User: How does a small protein grip a site where greasy side chains sit among arginines, histidines and acids? The target is a mycothiol-dependent maleylpyruvate isomerase metal-binding domain-containing protein from Corynebacterium.

Target sequence: MSFASSEREKLGALLLELGPDAPTLLDGWRTRDLAAHLYVREQRLPWIAGAFVQALAKGLDREMEAAKRRPYEEVVADWLSGANPVVSALFGPANEGEHFIHHEDVRRAQENPEPRELSAATQAKLLKLAKRYGKMTLRKAPVPVILTPEHLPPVTLGERAGVADKGNRVVRVFGAPAELLLWVTGRTSAAQVRVDGADLLAGYDITLG

Starting 68-residue minibinder: SEDDKEIAKESKKDYKEFLNYSPDTLIYYINYLLAFPPGAGEPATELNKKKQKALLETYIAALIAKLA

Co-folded model of the target and the binder:
Amino acid sequence: MSFASSEREKLGALLLELGPDAPTLLDGWRTRDLAAHLYVREQRLPWIAGAFVQALAKGLDREMEAAKRRPYEEVVADWLSGANPVVSALFGPANEGEHFIHHEDVRRAQENPEPRELSAATQAKLLKLAKRYGKMTLRKAPVPVILTPEHLPPVTLGERAGVADKGNRVVRVFGAPAELLLWVTGRTSAAQVRVDGADLLAGYDITLG
Amino acid sequence: SEDDKEIAKESKKDYKEFLNYSPDTLIYYINYLLAFPPGAGEPATELNKKKQKALLETYIAALIAKLA
Repeated sequence: MSFASSEREKLGALLLELGPDAPTLLDGWRTRDLAAHLYVREQRLPWIAGAFVQALAKGLDREMEAAKRRPYEEVVADWLSGANPVVSALFGPANEGEHFIHHEDVRRAQENPEPRELSAATQAKLLKLAKRYGKMTLRKAPVPVILTPEHLPPVTLGERAGVADKGNRVVRVFGAPAELLLWVTGRTSAAQVRVDGADLLAGYDITLG
Repeated sequence: SEDDKEIAKESKKDYKEFLNYSPDTLIYYINYLLAFPPGAGEPATELNKKKQKALLETYIAALIAKLA
């Protein structure tokens, strides 16, 4: 079972356990909204592939509202049945981390969340994803950002901002790769990281690259 | 509005940059933006929602241009 499939199953079980009105880390989104998002993205967007051209962004809101009108348990069950083949062909290889990150979006919004224990191999994969996502989310960073995991080589992002040879001119983020991935995707309050130089990113929206 | 003018200005710059990306890179980042809406653990402002929509549209426009 792939990491993405394992995370899909775990997230689905959690969504069904918590029901439609539990909080998530996404502002204004309950589990109902997140479930609709996952369903629409993986089951409905293949019909948009031919309309990928101009309508994709505008069609999403319509499909989200339609999905939220359906019974919650049916939406989750449909999502769990697997992605539409067209979506899988177009988007499936591109986003291995989605289910992990959304699983943490639900988990960390509940009472007393703890980071999960993850194998060294999983952590190495998550660091690679943090690098790849961070290349987009930090492309306009005003200073370089260095991700510093304990047992893996550091990753430099925000390279446009110049040379990282002065301490006041770089941001350093320390934490497990899973936490670094959450941080580079905008979960900066929920991620258990230490950030040296955080003021250098004041006003920078890390979710918008 | 002033926000709309600034977004349009940034979108033009981004478009020129994105035309240099491979189609696979553009698809990857479109997929990211569809997977991860704004407001993760932080309040999403209406401005940030507008910016993300504009960014998504700009990646899509660049992809269309490269596939034409």

Advisor: It has to cover nonpolar surface while leaving polar groups with partners or water. The binder's first helix offers Glu10, Asp14 and Glu17 to the target's basic Arg139 and Lys140. Its second helix lies against target Phe91, Tyr133 and Met136, the following loop sets Phe36 beside target His102, and the third helix covers target Leu208. All structures and binding outcomes here are computed, not measured.

User: What does the first trial, Asn31→Asp/Lys51→Thr, do to the binder?

Advisor: It underperforms the start badly in silico. On the second helix, Asp31 turns a hydrogen bond with target Arg41 into a salt bridge, while Thr51 still meets target Leu208. However, binder Ile27 and Leu33 lose their hydrophobic contacts. Burying a charge may cost more than the bridge repays, though neither mutation is isolated.

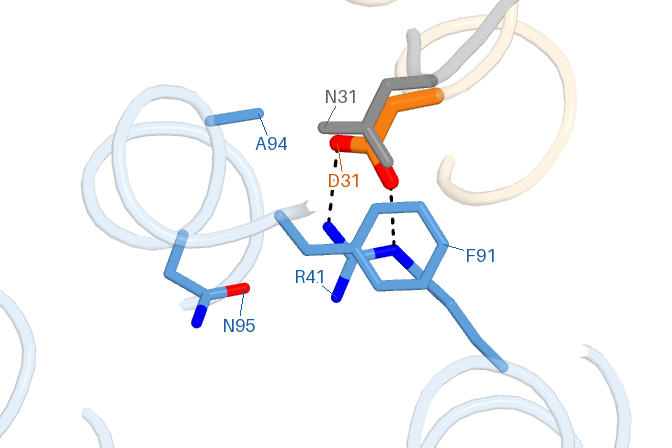
Asn31→Asp, with the old side chain gray, the new one orange, and target Arg41, Phe91 and Ala94 blue. These views use one predicted model apiece and draw its polar contacts as dashes; some don't hold up in repeat predictions, and the text doesn't count them.

User: And Ala40→Gln?

Advisor: This is expected to reduce affinity sharply. The loop's alanine rests against target Arg187, which glutamine only grazes, and binder Gly39 loses its backbone hydrogen bond to target Asp27. The longer side chain probably unseats the loop.

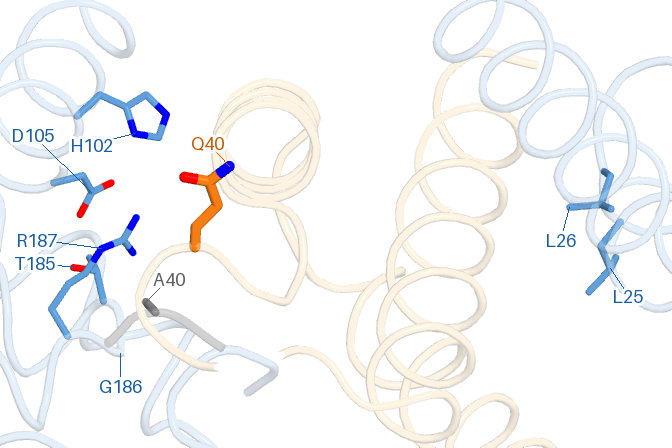
Ala40→Gln near target His102 and Arg187.

User: What about Tyr29→Val?

Advisor: It underperforms by a wide margin in silico. Tyr29 lies against target Met136, and the valine design has no reliably predicted placement. A beta-branched residue may suit the second helix poorly, but there are no new contacts to inspect.

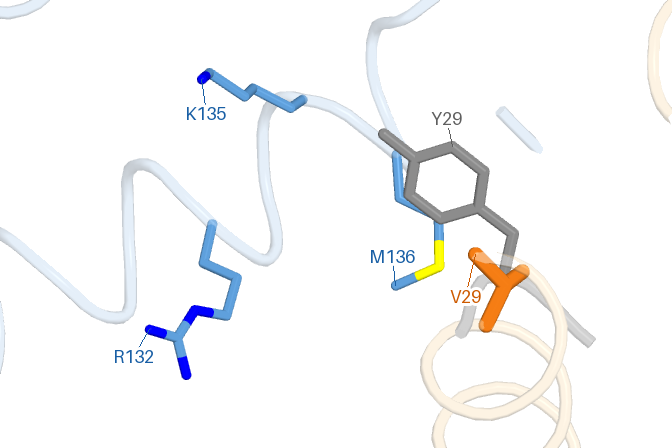
Tyr29→Val with target Arg132, Lys135 and Met136.

User: How does Asn31→Tyr/Gly39→Val/Leu63→Tyr fare?

Advisor: Greatly reduced affinity is expected. Tyr31 hydrogen-bonds to target Asn95 and Glu98 instead of Arg41, Val39 trades the backbone bond with target Asp27 for contact with Arg187, and position 63 stays off the interface. Lost loop anchoring could matter, but the effects cannot be separated.

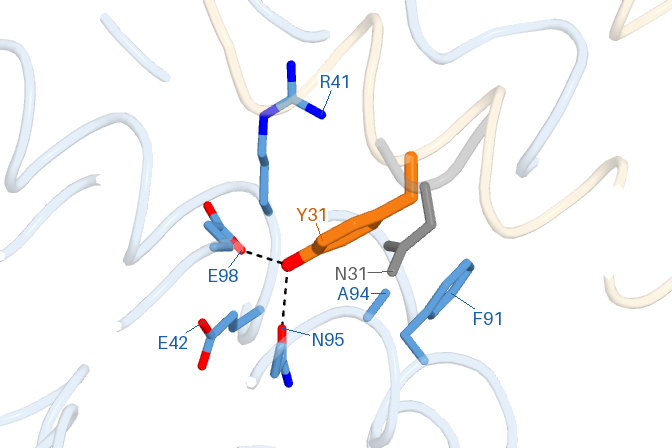
Asn31→Tyr among target Arg41, Phe91, Asn95 and Glu98.

User: What happens with Phe18→Trp/Ala44→Ser?

Advisor: In silico, the pair underperforms heavily. Trp18 meets target Arg139 as phenylalanine does, but position 44 loses its backbone bond to target Asp27. The binder shifts, and its Glu17 no longer pairs with target Arg139. Either mutation might cause the movement.

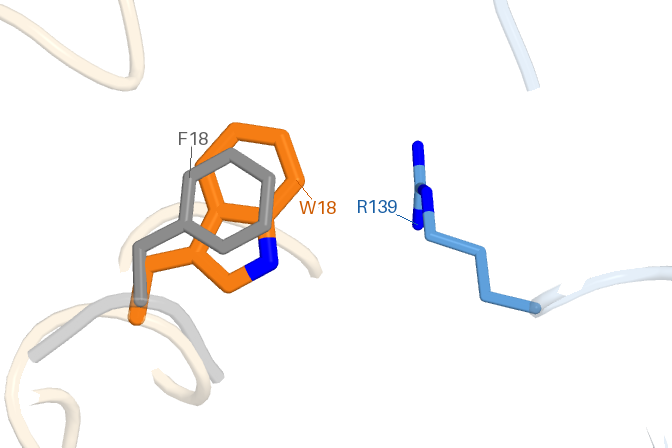
Phe18→Trp beside target Arg139, with the old binder laid onto the new pose.

User: And Tyr29→Gln/Gly41→Phe?

Advisor: These are expected to reduce affinity greatly. Originally Tyr29 touches target Met136 and Gly41 bonds to the backbone of target Leu25; the variant yields no trustworthy complex. The loop may need glycine's flexibility, although position 29 could equally be responsible.

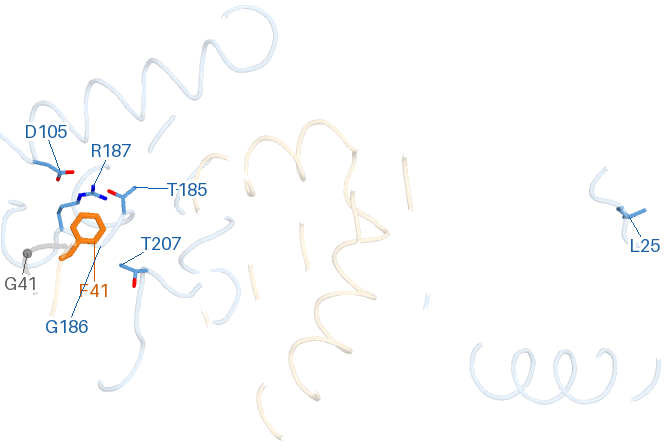
Gly41→Phe near target Leu25, Gly186 and Arg187.

User: What does Ile64→Ala do?

Advisor: It outperforms the start in silico and becomes the best design so far. Ile64, late in the third helix, only brushes target Val53, and alanine makes no lasting contact. The contacts do not explain the gain; alanine's preference for helices might.

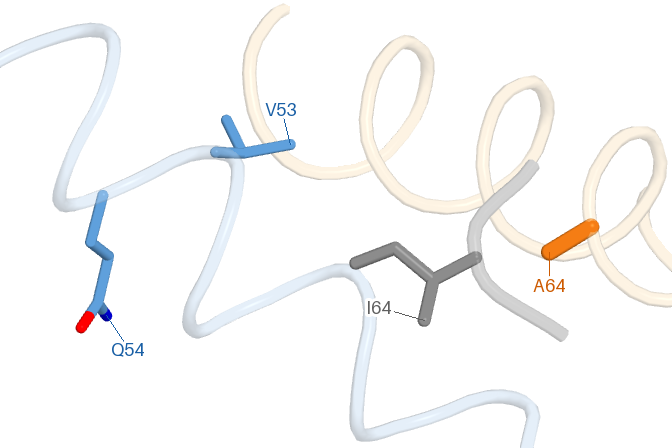
Ile64→Ala near target Val53 and Gln54.

User: Keeping Ala64, what about Ala35→Ser?

Advisor: That is expected to reduce affinity. Ala35 ends the second helix against target Glu98, its backbone bonded to target His102. Serine keeps these contacts and adds hydrogen bonds to target His37 and Arg41, which perhaps fail to repay stripping water from its hydroxyl.

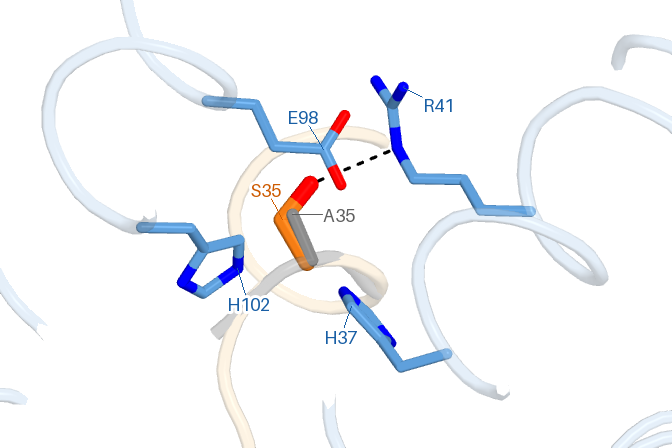
Ala35→Ser among target His37, Arg41, Glu98 and His102, with the old binder laid onto the new pose.

User: How about Asn31→Leu/Ala40→Pro/Ala61→Ile?

Advisor: This trial underperforms severely in silico. Beforehand, Asn31 bonds to the backbone of target Phe91, Ala40 touches target Arg187, and Ala61 has no stable partner. Afterward, the binder cannot be placed with confidence. Leucine's lack of a polar group and proline's rigidity are both plausible causes.

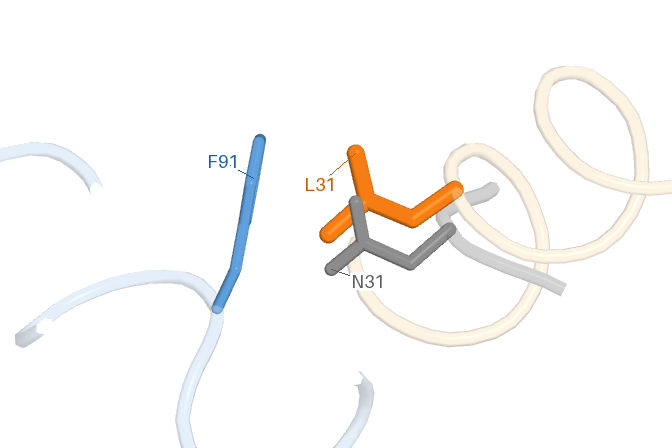
Asn31→Leu beside target Phe91.

User: And Leu33→Ile/Gln52→Arg/Leu55→Glu?

Advisor: Together they underperform the best design so far in silico. Ile33 stays on target Met136, Arg52 exchanges contact with target Leu208 for a bond to the Thr207 backbone, and Glu55 forms a salt bridge with target Arg139, which leucine only skims. The polar gains may not compensate for uncovering target Leu208.

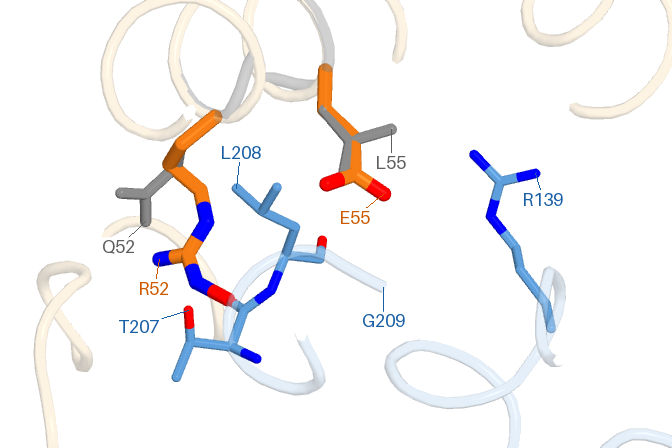
Gln52→Arg/Leu55→Glu near target Arg139, Thr207 and Leu208, with the old binder laid onto the new pose.

User: What comes of Tyr29→Asn/Ala64→Lys?

Advisor: The pair is expected to enhance affinity, and both mutations carry forward. Asn29 preserves contact with target Met136 and adds a hydrogen bond to target Arg132. Lys64 reaches target Val53, as alanine does not, presumably with its hydrocarbon stem. Either could supply the benefit.

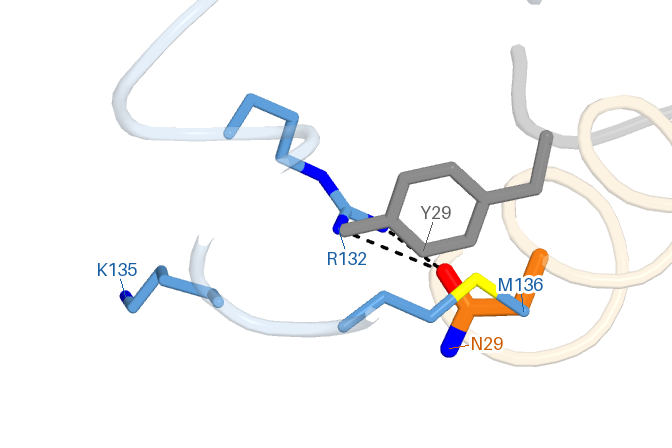
Tyr29→Asn with target Arg132, Lys135 and Met136.

User: What does Ala35→Ser do on this background?

Advisor: Here it underperforms greatly in silico. Ser35 retains alanine's backbone bond to target His37 but loses target His102, Arg41 and Glu98. Neighboring binder Phe36 also leaves target Glu98 and Tyr133, suggesting that the hydroxyl disturbs the ring's seating.

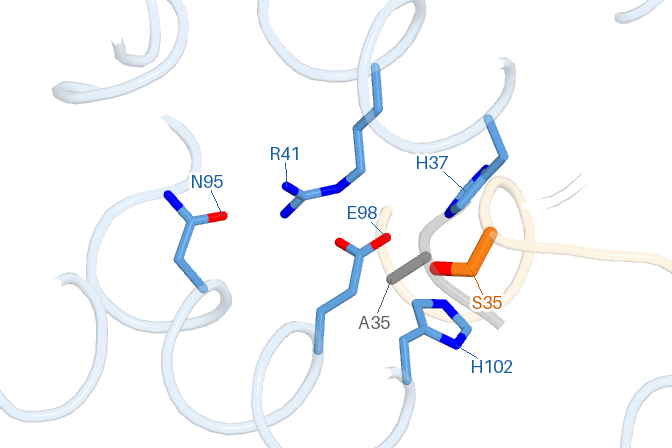
Ala35→Ser among target His37, Arg41, Glu98 and His102.

User: And Ala35→Ser/Phe36→Leu/Glu42→Gln?

Advisor: This combination outperforms in silico, becoming the best design so far. The binder repositions: Ser35 makes only glancing contacts, and Leu36 lies on target Thr207 instead of in phenylalanine's site by target His102. Position 42 goes from brushing target Asp27 to bonding through its backbone with target Asp205. Binder Tyr32 gains hydrogen bonds to the backbone of target Thr185 and Thr207, while several old loop contacts disappear. Since serine alone underperforms, the gain probably depends on one or both accompanying mutations.

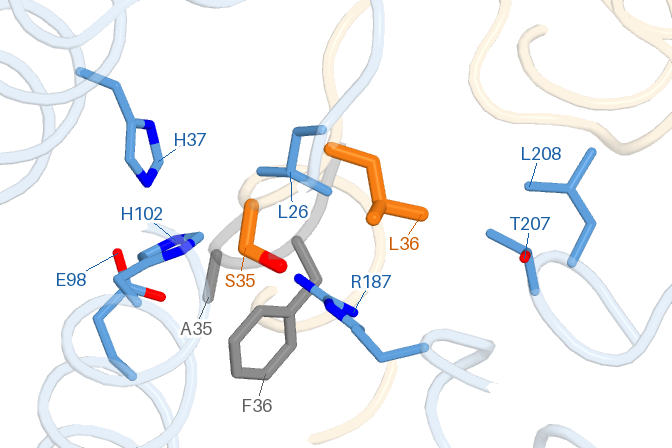
Ala35→Ser/Phe36→Leu near target Glu98, His102 and Thr207.

User: From there, what about Tyr28→Phe/Ala40→Val?

Advisor: Reduced affinity is expected. Phe28 keeps the ring's contacts with target Ala94, Arg132 and Tyr133. Val40 presses against target Leu26, Arg187 and Thr207, whereas alanine merely grazes the last. Yet binder Tyr32 and Gln42 lose their hydrogen bonds to target Thr185 and Asp205, respectively, which may outweigh the added packing.

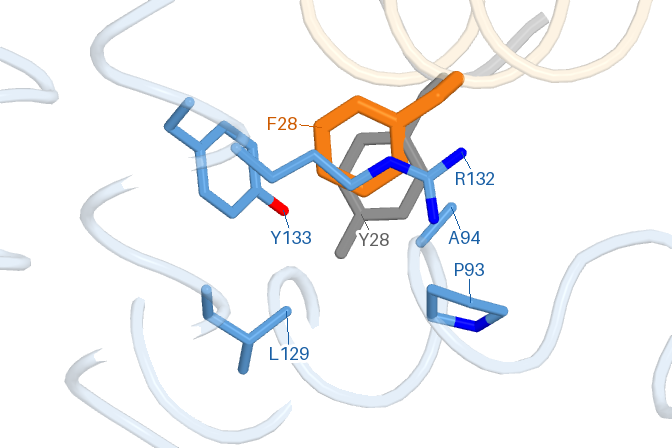
Tyr28→Phe among target Pro93, Ala94, Arg132 and Tyr133.

User: And Ala40→Thr/Gln42→Leu/Tyr59→Leu?

Advisor: It underperforms in silico. Thr40 sits more closely on target Thr207 and Leu59 still meets target Met136, but Leu42 gives up the backbone bond to target Asp205. Binder Glu17 also loses its salt bridge with target Arg139. These losses may explain the result, without singling out a mutation.

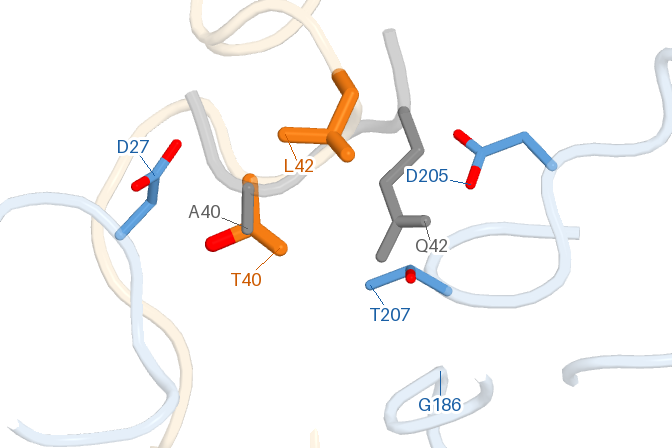
Ala40→Thr/Gln42→Leu near target Asp27, Asp205 and Thr207.

User: Which design is best overall?

Advisor: The one carrying Tyr29→Asn/Ala35→Ser/Phe36→Leu/Glu42→Gln/Ile64→Lys. It far outperforms the start in silico, with a confidently predicted interface.

Final sequence: SEDDKEIAKESKKDYKEFLNYSPDTLIYNINYLLSLPPGAGQPATELNKKKQKALLETYIAALKAKLA

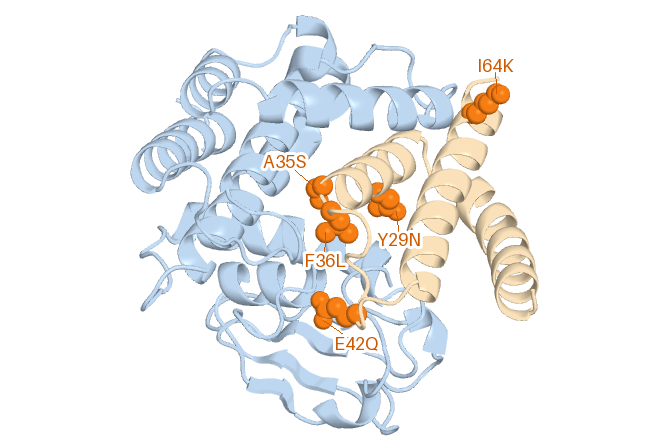
The final complex, with the target pale blue, the binder pale orange and side chains that differ from the start as orange spheres.

User: So what does this target want from a binder?

Advisor: The predictions favor a nonpolar core with polar anchors around it. Binder Ile27, Tyr28, Tyr32, Leu33 and Tyr59 cover the target's Phe91, Tyr133 and Met136, with Tyr32 also bonding to target backbone. Acids at binder positions 10, 14 and 17 face the target's Arg139 and Lys140, although no trial varies them. Binder Asn31 supplies a neutral partner for target Arg41, and Pro37 covers target Leu26 and Trp29.

Within the binder, they also favor Asn29 together with Lys64, and Ser35, Leu36 and Gln42 as a set, with the loop against target Asp205 and Thr207. They disfavor valine at 29 and serine at 35 by itself. Every design replacing Asn31 or enlarging Ala40 underperforms too, though mostly alongside other mutations. A new salt bridge or extra packing is no guarantee of better predicted affinity, especially when existing contacts are lost.